Student: The target is holin, with this sequence: MTFGDFMAYAIPFSIFFASGFGTYWLAKRRLYTGIKFFWIAWVLFTVGMLSSLSALGTWDGLLYAALLIGISAPSGLGGMVGALVGKARQERAEDDDTP
The starting design is an 81-residue minibinder: PPWAPFALVFLGGFPPMMEAMLKFFKAAIGEALIELETNKRKRALKRRARREGMSPEEVRREMERIRAEKAERIRAFRAAQ

Modelled complex:
């Protein structure tokens, strides 16, 4: 297993946790506009790349599909986890402070 | 092309990576949703208490019931995993 092979497997996990931490932090700070922009950017990125795949040949399309699904899927899952966990924790803390 | 070996390694390893991420995702989301629903019940209780003039003891009993239900729902969710 080469260093390049290790990086190929490590990148989706890194993206998953990075996006989760980012949306968690945003939700915990009540920056829900930031989370909204994250999801808009995520959707535009994913749709834009899928449109680019359909405009390119099958070789380039296969590569873009492999890389982008591996990036978009981890970032989407991580973003959902972080946002919901952060919201739940922020609401619990705020409710406890307001008897 | 020089990127082909890396793409093939990635594609071959993607399914087990995705499975692991989905397992974690389902567990985390399920518990977060239970906590969010519990937060809604606590807020509804506070609104009801103000509206109906509930005694402090009655509010405490209802709050403890909500916490107990949360704990049971989380326990049941983890057991179903």
């Amino acid at each position: 297993m080469t260093f390049g092979d290790f990086m190929a497997y490590a990148i989706p996990f890194s993206i998953f946790f990075a996006s989760g931490f980012g949306t968690y932090w945003l939700a915990k700070r009540r920056l829900y506009t930031g989370i909204k922009f994250f999801w808009i950017a995520w959707v535009l990125f994913t749709v834009g790349m899928l449109s680019s795949l359909s405009a390119l040949g099958t070789w380039d399309g296969l590569l873009y599909a492999a890389l982008l699904i591996g990036i978009s899927a981890p970032s989407g899952l991580g973003g959902m986890v972080g946002a919901l966990v952060g919201k739940a924790r922020q609401e619990r803390a705020e409710d406890d402070d307001t008897p | 092309p020089p990127w082909a070996p890396f793409a093939l390694v990635f594609l071959g390893g993607f399914p087990p990576m995705m499975e692991a991420m989905l397992k974690f995702f389902k567990a985390a989301i399920g518990e977060a949703l239970i906590e969010l629903e519990t937060n809604k019940r606590k807020r509804a209780l506070k609104r009801r208490a103000r509206r109906e003039g509930m005694s402090p003891e009655e509010v405490r009993r209802e709050m403890e019931r909500i916490r107990a239900e949360k704990a049971e729902r989380i326990r049941a969710f983890r057991a179903a995993q």

Tutor: Every structure and every effect on binding discussed here comes from computation, and none from an experiment.

Student: What does the first step, N39L in the binder, do?

Tutor: It is predicted to bind far more weakly than the start, which remains the parent, the design that the next step builds on. Asn39, in the binder's first helix, hydrogen-bonds to the backbone of target Ala88 and rests against target Glu91. Leucine's side chain cannot make that bond, which may be why the variant has no reliable placement on the target.

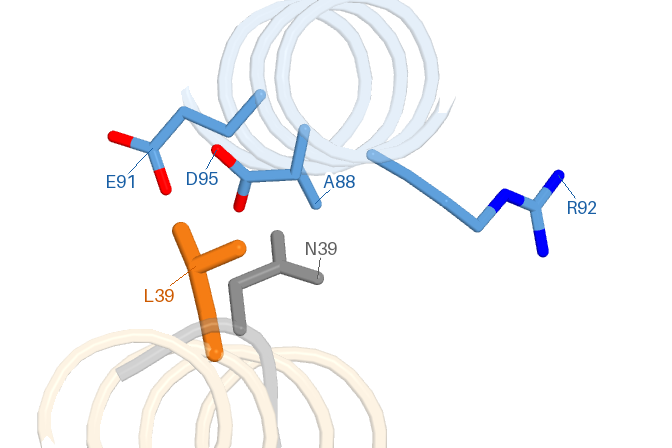
N39L is overlaid on the parent's pose near target Ala88 and Glu91, with the old side chain gray, the new one orange and target residues blue. Only one of the repeated predictions is pictured each time, with dashes for its possible hydrogen bonds; a bond that most other predictions lack is treated as absent in the text.

Student: What about F14L with L36R?

Tutor: The pair comes out behind in the prediction. Along the first helix, binder Phe14 touches target Ile69, and binder Leu36 lies against target Lys87 and Ala88. Arginine might be repelled by that lysine, but the variant's pose is uncertain and either substitution could be responsible.

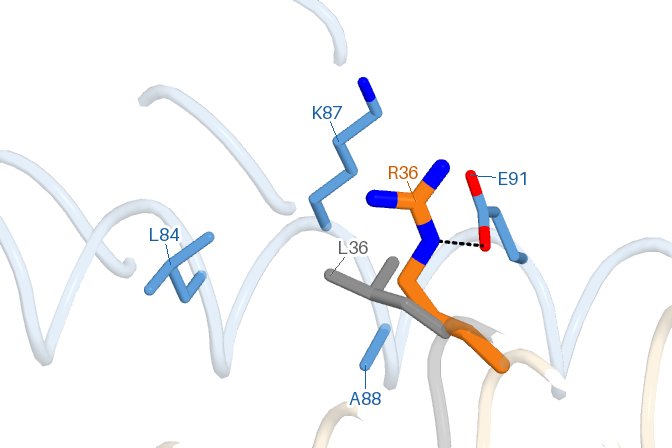
L36R is shown with target Leu84, Lys87, Ala88 and Glu91.

Student: How does W3F fare?

Tutor: It is a poorer predicted binder. Trp3, in the binder's opening loop, leans on target Trp59 and Leu63. Phenylalanine's smaller ring probably covers this hydrophobic patch less well, though there is no dependable model of its contacts.

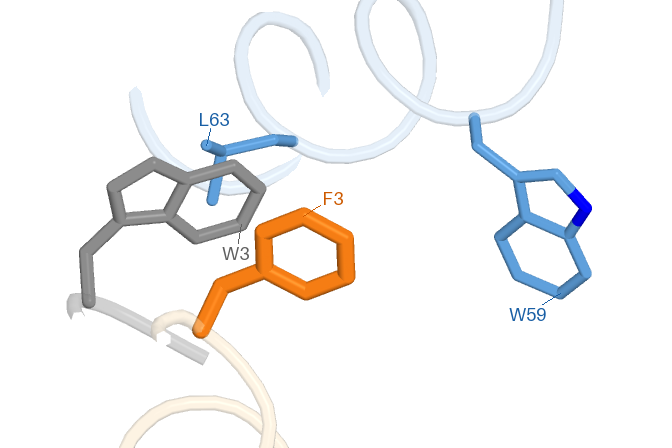
W3F appears beside target Trp59 and Leu63.

Student: And F10W together with M21V?

Tutor: That variant underperforms badly in silico, with no clear pose. In the parent's first helix, Phe10 meets target Ala8, Pro12, Ala66 and Gly70, while binder Met21 meets target Pro12, Phe13, Phe16 and Pro74. Tryptophan may crowd the former site and valine may underfill the latter, but their effects cannot be separated.

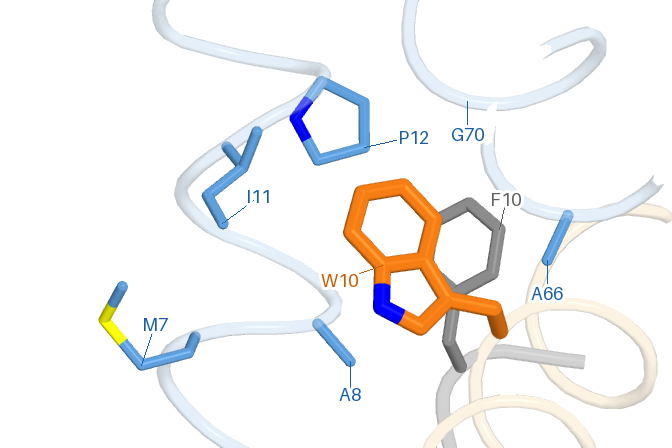
F10W is drawn among target Ala8, Pro12, Ala66 and Gly70.

Student: What happens with F10A alone?

Tutor: It is predicted to bind worse, and its placement is unsure. The target residues around binder Phe10 are small, so the binder presumably has to supply the bulk that fills the space between them. Alanine's methyl group supplies very little.

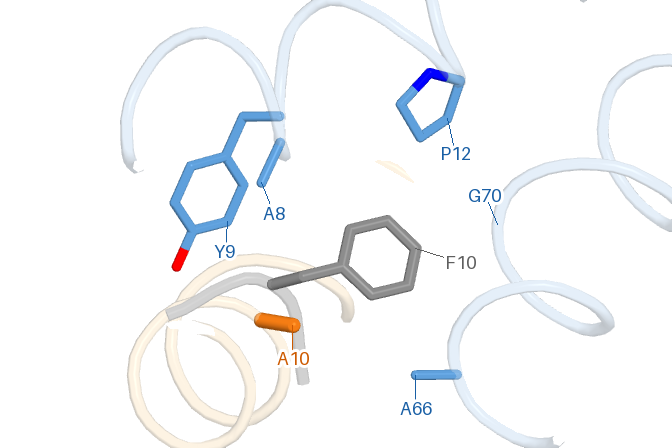
F10A is shown with target Ala8, Tyr9, Pro12, Ala66 and Gly70.

Student: What does F14H do?

Tutor: It comes out ahead in the prediction and becomes the parent. Binder His14 touches target Ile69 just as phenylalanine does, using a smaller, more polar ring. Elsewhere, binder Phe6, Leu11 and Met17 gain contacts with target Phe3, Ala65 and Ala8, respectively. This suggests that the benefit lies in how the surrounding helix settles against the target.

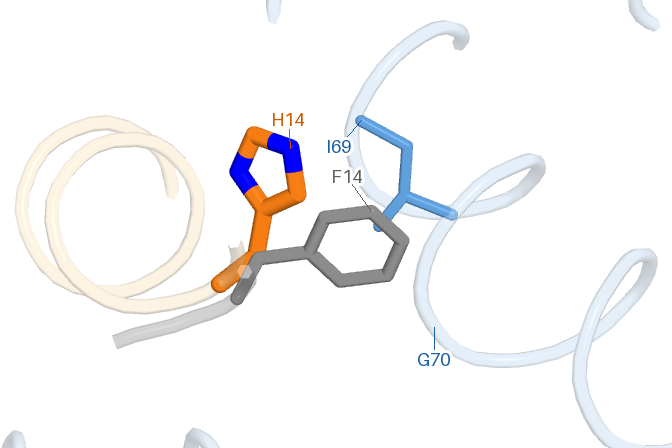
F14H appears next to target Ile69 and Gly70.

Student: How about V9P?

Tutor: It is a far poorer predicted binder than the new parent. Binder Val9, early in the first helix, contacts target Gly4. Proline restricts the backbone and lacks the amide hydrogen used in helical hydrogen bonds. It may reshape this turn in a way that suits its present neighbours poorly, but no trustworthy pose is available to show that.

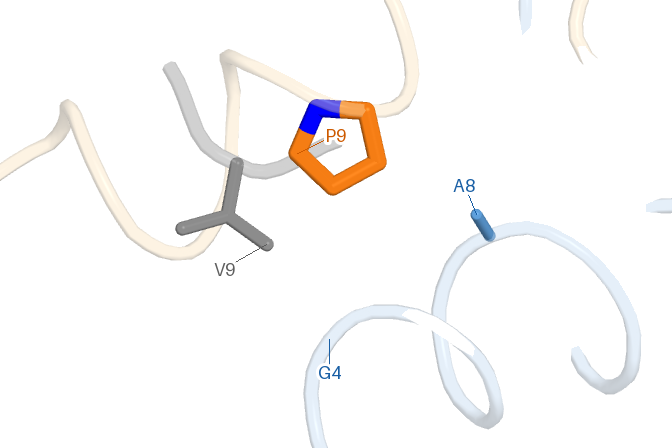
V9P is overlaid on the parent's pose beside target Gly4 and Ala8.

Student: What comes of L8I with L11F?

Tutor: Together they fall far behind in the prediction. In the first helix, binder Leu8 touches target Trp59 and Leu62, and binder Leu11 touches target Leu62, Ala65 and Ala66. Both replacements are hydrophobic, so shape is a plausible problem: isoleucine branches near the backbone, and phenylalanine is bulkier. The pose is unresolved, and neither can be singled out.

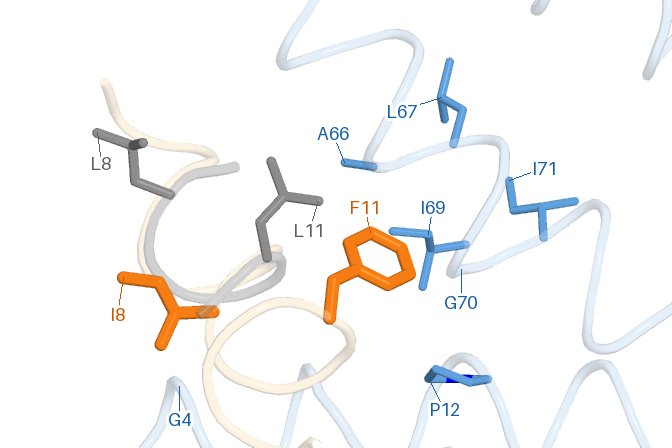
L11F and L8I are overlaid on the parent's pose, with target residues including Ala66, Leu67, Ile69 and Gly70.

Student: And W3F combined with F10I?

Tutor: This variant is predicted to bind much more weakly and cannot be placed with confidence. In the parent, Trp3 contacts target Trp59, Asp60 and Leu63, while binder Phe10 spans target Ala8, Pro12, Ala66, Ile69 and Gly70. W3F is already unfavorable in the starting design, so this step says little about isoleucine itself.

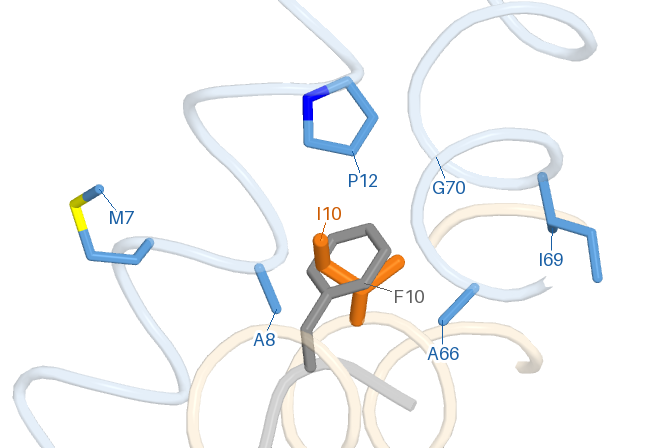
F10I is drawn among target Ala8, Pro12, Ala66, Ile69 and Gly70.

Student: What is the effect of A28T?

Tutor: It underperforms by a wide margin in silico. Binder Ala28, in the first helix, sits against target Val81. Threonine adds a branch and a hydroxyl at what looks like a close nonpolar contact, and it favors helices less. Either could explain why no convincing pose emerges.

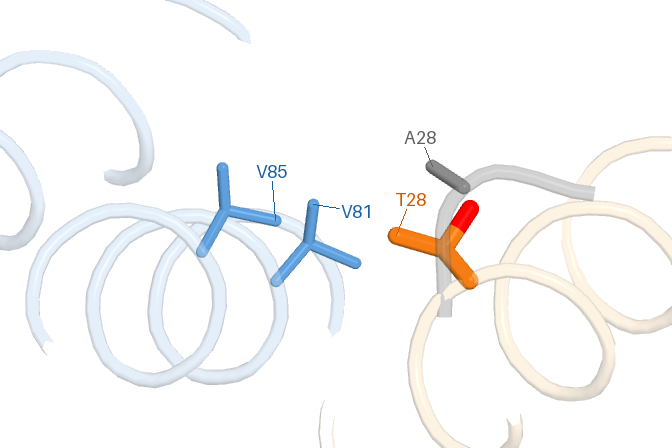
A28T is shown facing target Val81 and Val85.

Student: What about V9P and F10I together?

Tutor: They are predicted to bind far more tightly, and both join His14 in the parent. Binder Pro9 keeps valine's contact with target Gly4 and adds target Met7. Binder Ile10 holds on to target Ile69 and Gly70 and picks up Ile11, giving up Ala8, Pro12 and Ala66. Meanwhile, binder Trp3, Ala4 and Phe6 lose contact with target Asp60, Trp59 and Phe3, respectively.

These contacts do not readily explain so large a gain. On the same parent, V9P alone does very poorly, as does F10I with W3F. The neighbours probably depend on each other, with isoleucine perhaps fitting the backbone shape that proline imposes.

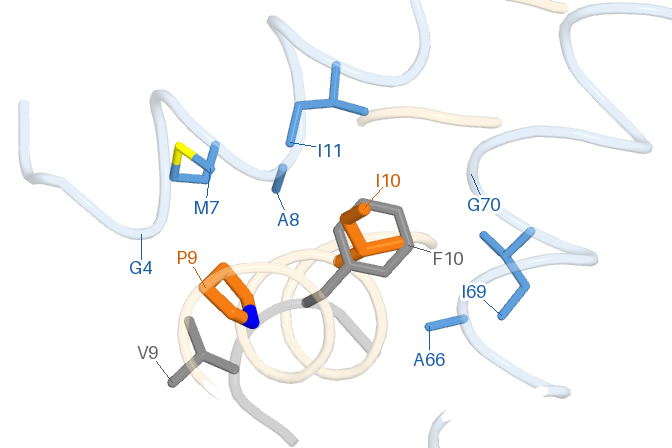
F10I and V9P appear with target Gly4, Met7, Ile11, Ile69 and Gly70.

Student: How do A20M and K42V fare?

Tutor: The result is a better predicted binder, so both first-helix substitutions are carried forward. Binder Ala20 only grazes target Tyr9 and Phe13, whereas the longer, flexible methionine lies against that phenylalanine's ring. Binder Lys42 has no consistent partner, and valine just brushes target Asp95. Binder Phe6 regains target Phe3, binder Lys46 gains target Pro99, and binder Ile10 loses target Ile11. Methionine's hydrophobic packing is a tempting explanation, but no variant isolates it.

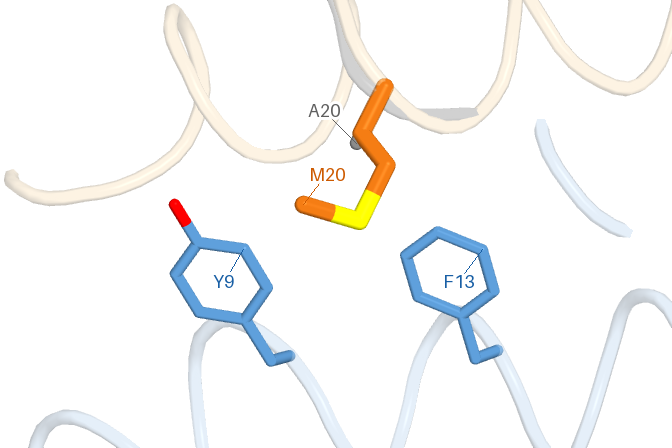
A20M is shown beside target Tyr9 and Phe13.

Student: What does A32V do?

Tutor: It is predicted to bind far worse. Binder Ala32, in the first helix, nestles against target Leu84 and Val85. The variant has no settled pose, but a reasonable inference is that the helices approach too closely here to admit valine's extra methyl groups.

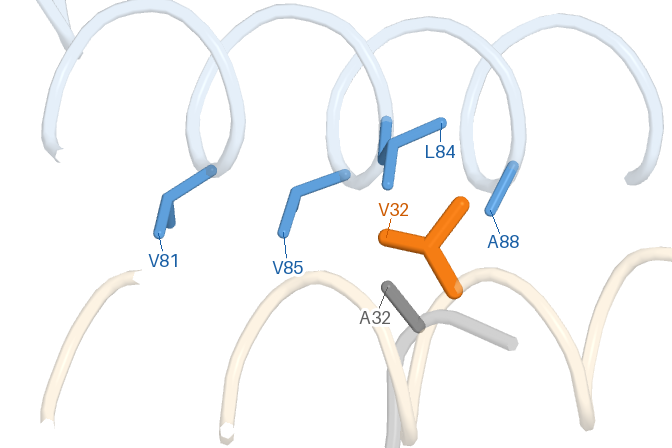
A32V is overlaid on the parent's pose near target Val81, Leu84, Val85 and Ala88.

Student: And E35A?

Tutor: In the prediction it comes out far behind, with its placement in doubt. Binder Glu35, another turn along the helix, touches target Ala88 and forms a salt bridge with target Arg92. Alanine cannot form that bridge. Lys70, in the binder's second helix, is also near that arginine, so removing the negative charge may leave their repulsion unbalanced.

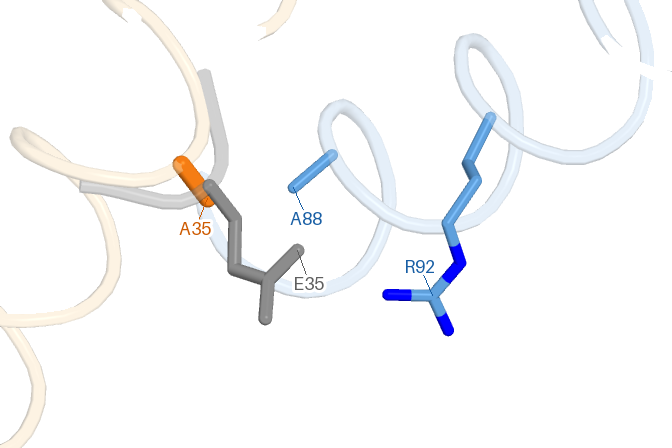
E35A is overlaid on the parent's pose beside target Ala88 and Arg92.

Student: What happens with L22V?

Tutor: Predicted binding is about the same, and the parent keeps leucine. Binder Leu22, midway along the first helix, rests on target Leu77, which the shorter valine hardly reaches. Binder Lys46 also loses target Pro99. Neither contact appears to contribute much.

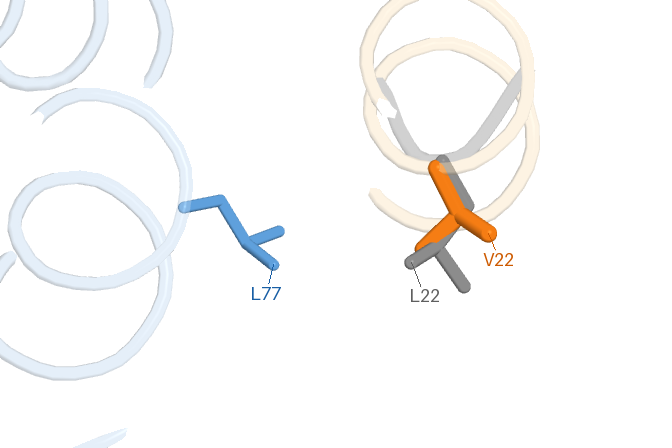
L22V is drawn with target Leu77.

Student: How about I29L?

Tutor: It is roughly level with the parent in silico and is not kept. Binder Ile29, in the first helix, contacts target Met80, Val81 and Leu84, while leucine only skims Val81 and Leu84. Binder Phe24 also shifts from target Phe16 and Phe17 to Phe13. This hydrophobic stretch seems to tolerate some repacking.

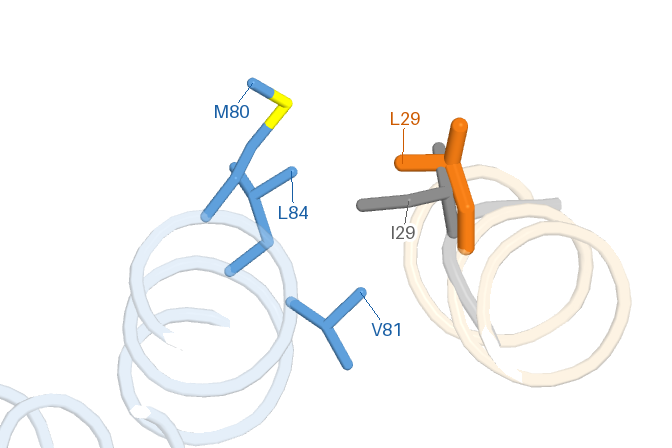
I29L appears among target Met80, Val81 and Leu84.

Student: What comes of M21R with A32G?

Tutor: That is a much poorer predicted binder, without a reliable pose. Binder Met21 is surrounded by target Pro12, Phe13, Phe16, Pro74 and Leu77, a nonpolar site where a charge is probably costly. Glycine at binder position 32 removes the methyl touching target Leu84 and Val85 and may loosen the helix. Either or both could matter.

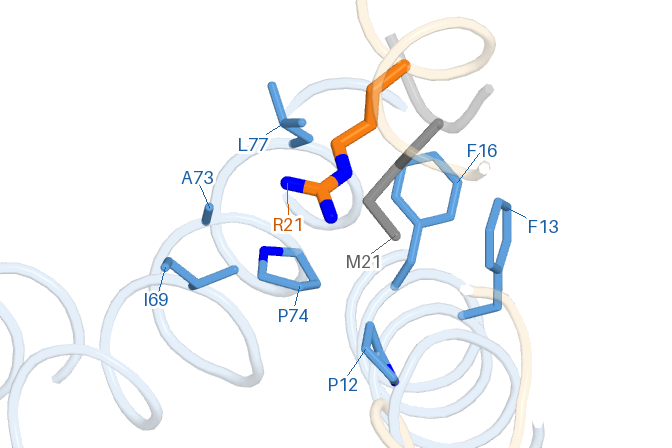
M21R is overlaid on the parent's pose among target Pro12, Phe13, Phe16, Pro74 and Leu77.

Student: And L8E with M17R?

Tutor: The pair is predicted to bind far more weakly. Binder Leu8 touches target Trp59, and binder Met17, further along the first helix, lies across target Ala8, Tyr9, Pro12 and Phe13. Both substitutions put charge on largely nonpolar surfaces, a likely reason that no firm pose emerges, though the share of each is unknown.

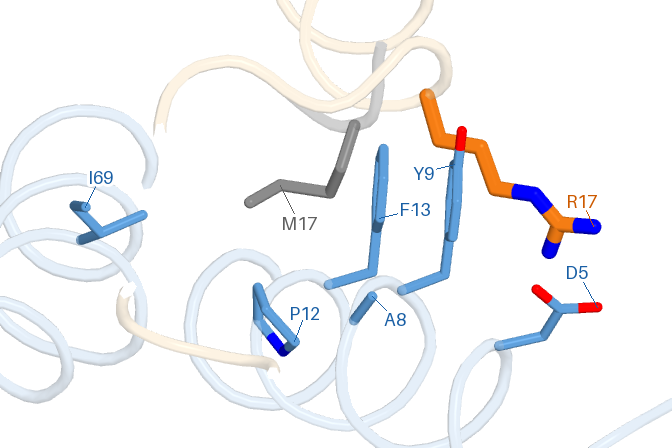
M17R is overlaid on the parent's pose near target Ala8, Tyr9, Pro12 and Phe13.

Student: What about H14E with F24V?

Tutor: It underperforms the parent in silico. Binder Glu14 still touches target Ile69, but brings a charge to that nonpolar side chain. In the same helix, binder Val24 keeps target Phe16 but loses Phe17, which the larger phenylalanine reaches. Binder Phe6 and Pro9 also lose target Met7, and binder Leu8 loses target Trp59. Thinner packing probably explains the decline, which cannot be assigned to either substitution alone.

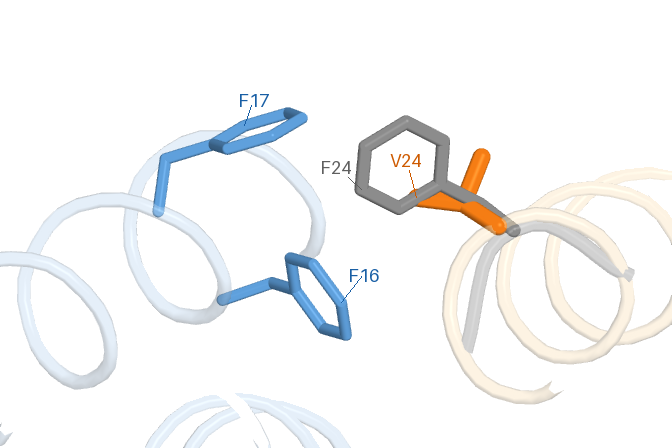
F24V is shown with target Phe16 and Phe17.

Student: Which design is best overall?

Tutor: It is the one carrying V9P, F10I, F14H, A20M and K42V, which is predicted to bind far better than the start and has a confidently modelled interface.
Its sequence is: PPWAPFALPILGGHPPMMEMMLKFFKAAIGEALIELETNKRVRALKRRARREGMSPEEVRREMERIRAEKAERIRAFRAAQ

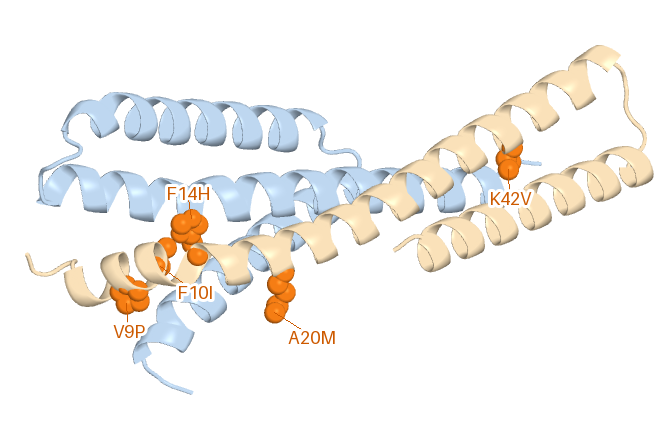
The whole final complex is shown with the target pale blue, the binder pale orange and the side chains that differ from the start as orange spheres.

Student: So what does this target want from a binder?

Tutor: The predictions favor a long helix with a mostly hydrophobic face and a polar far end. Near the binder's beginning, they favor tryptophan at position 3 against target Trp59 and Leu63, the binder's Pro9 and Ile10 as a pair, and histidine over phenylalanine at 14. The best design also keeps its leucines at 8 and 11, and covers the target's aromatic patch, from Tyr9 to Phe17, with methionines at 17, 20 and 21 and phenylalanine at 24. The evidence for those comes only from paired substitutions.

Further along, the predictions favor small alanines at binder positions 28 and 32, facing target Val81, Leu84 and Val85. Polar partners follow: binder Glu35 for target Arg92, and binder Asn39 for the backbone of target Ala88. Binder Arg43 forms modelled salt bridges with target Glu91 and Asp95, though no step tests it.

Binder positions 22 and 29 each tolerate a similar hydrophobic residue. What the predictions disfavor is adding charge to the hydrophobic face, shrinking position 10 to alanine, placing Pro9 beside Phe10 in the binder, putting branched side chains at 28 or 32, and making 35 or 39 nonpolar.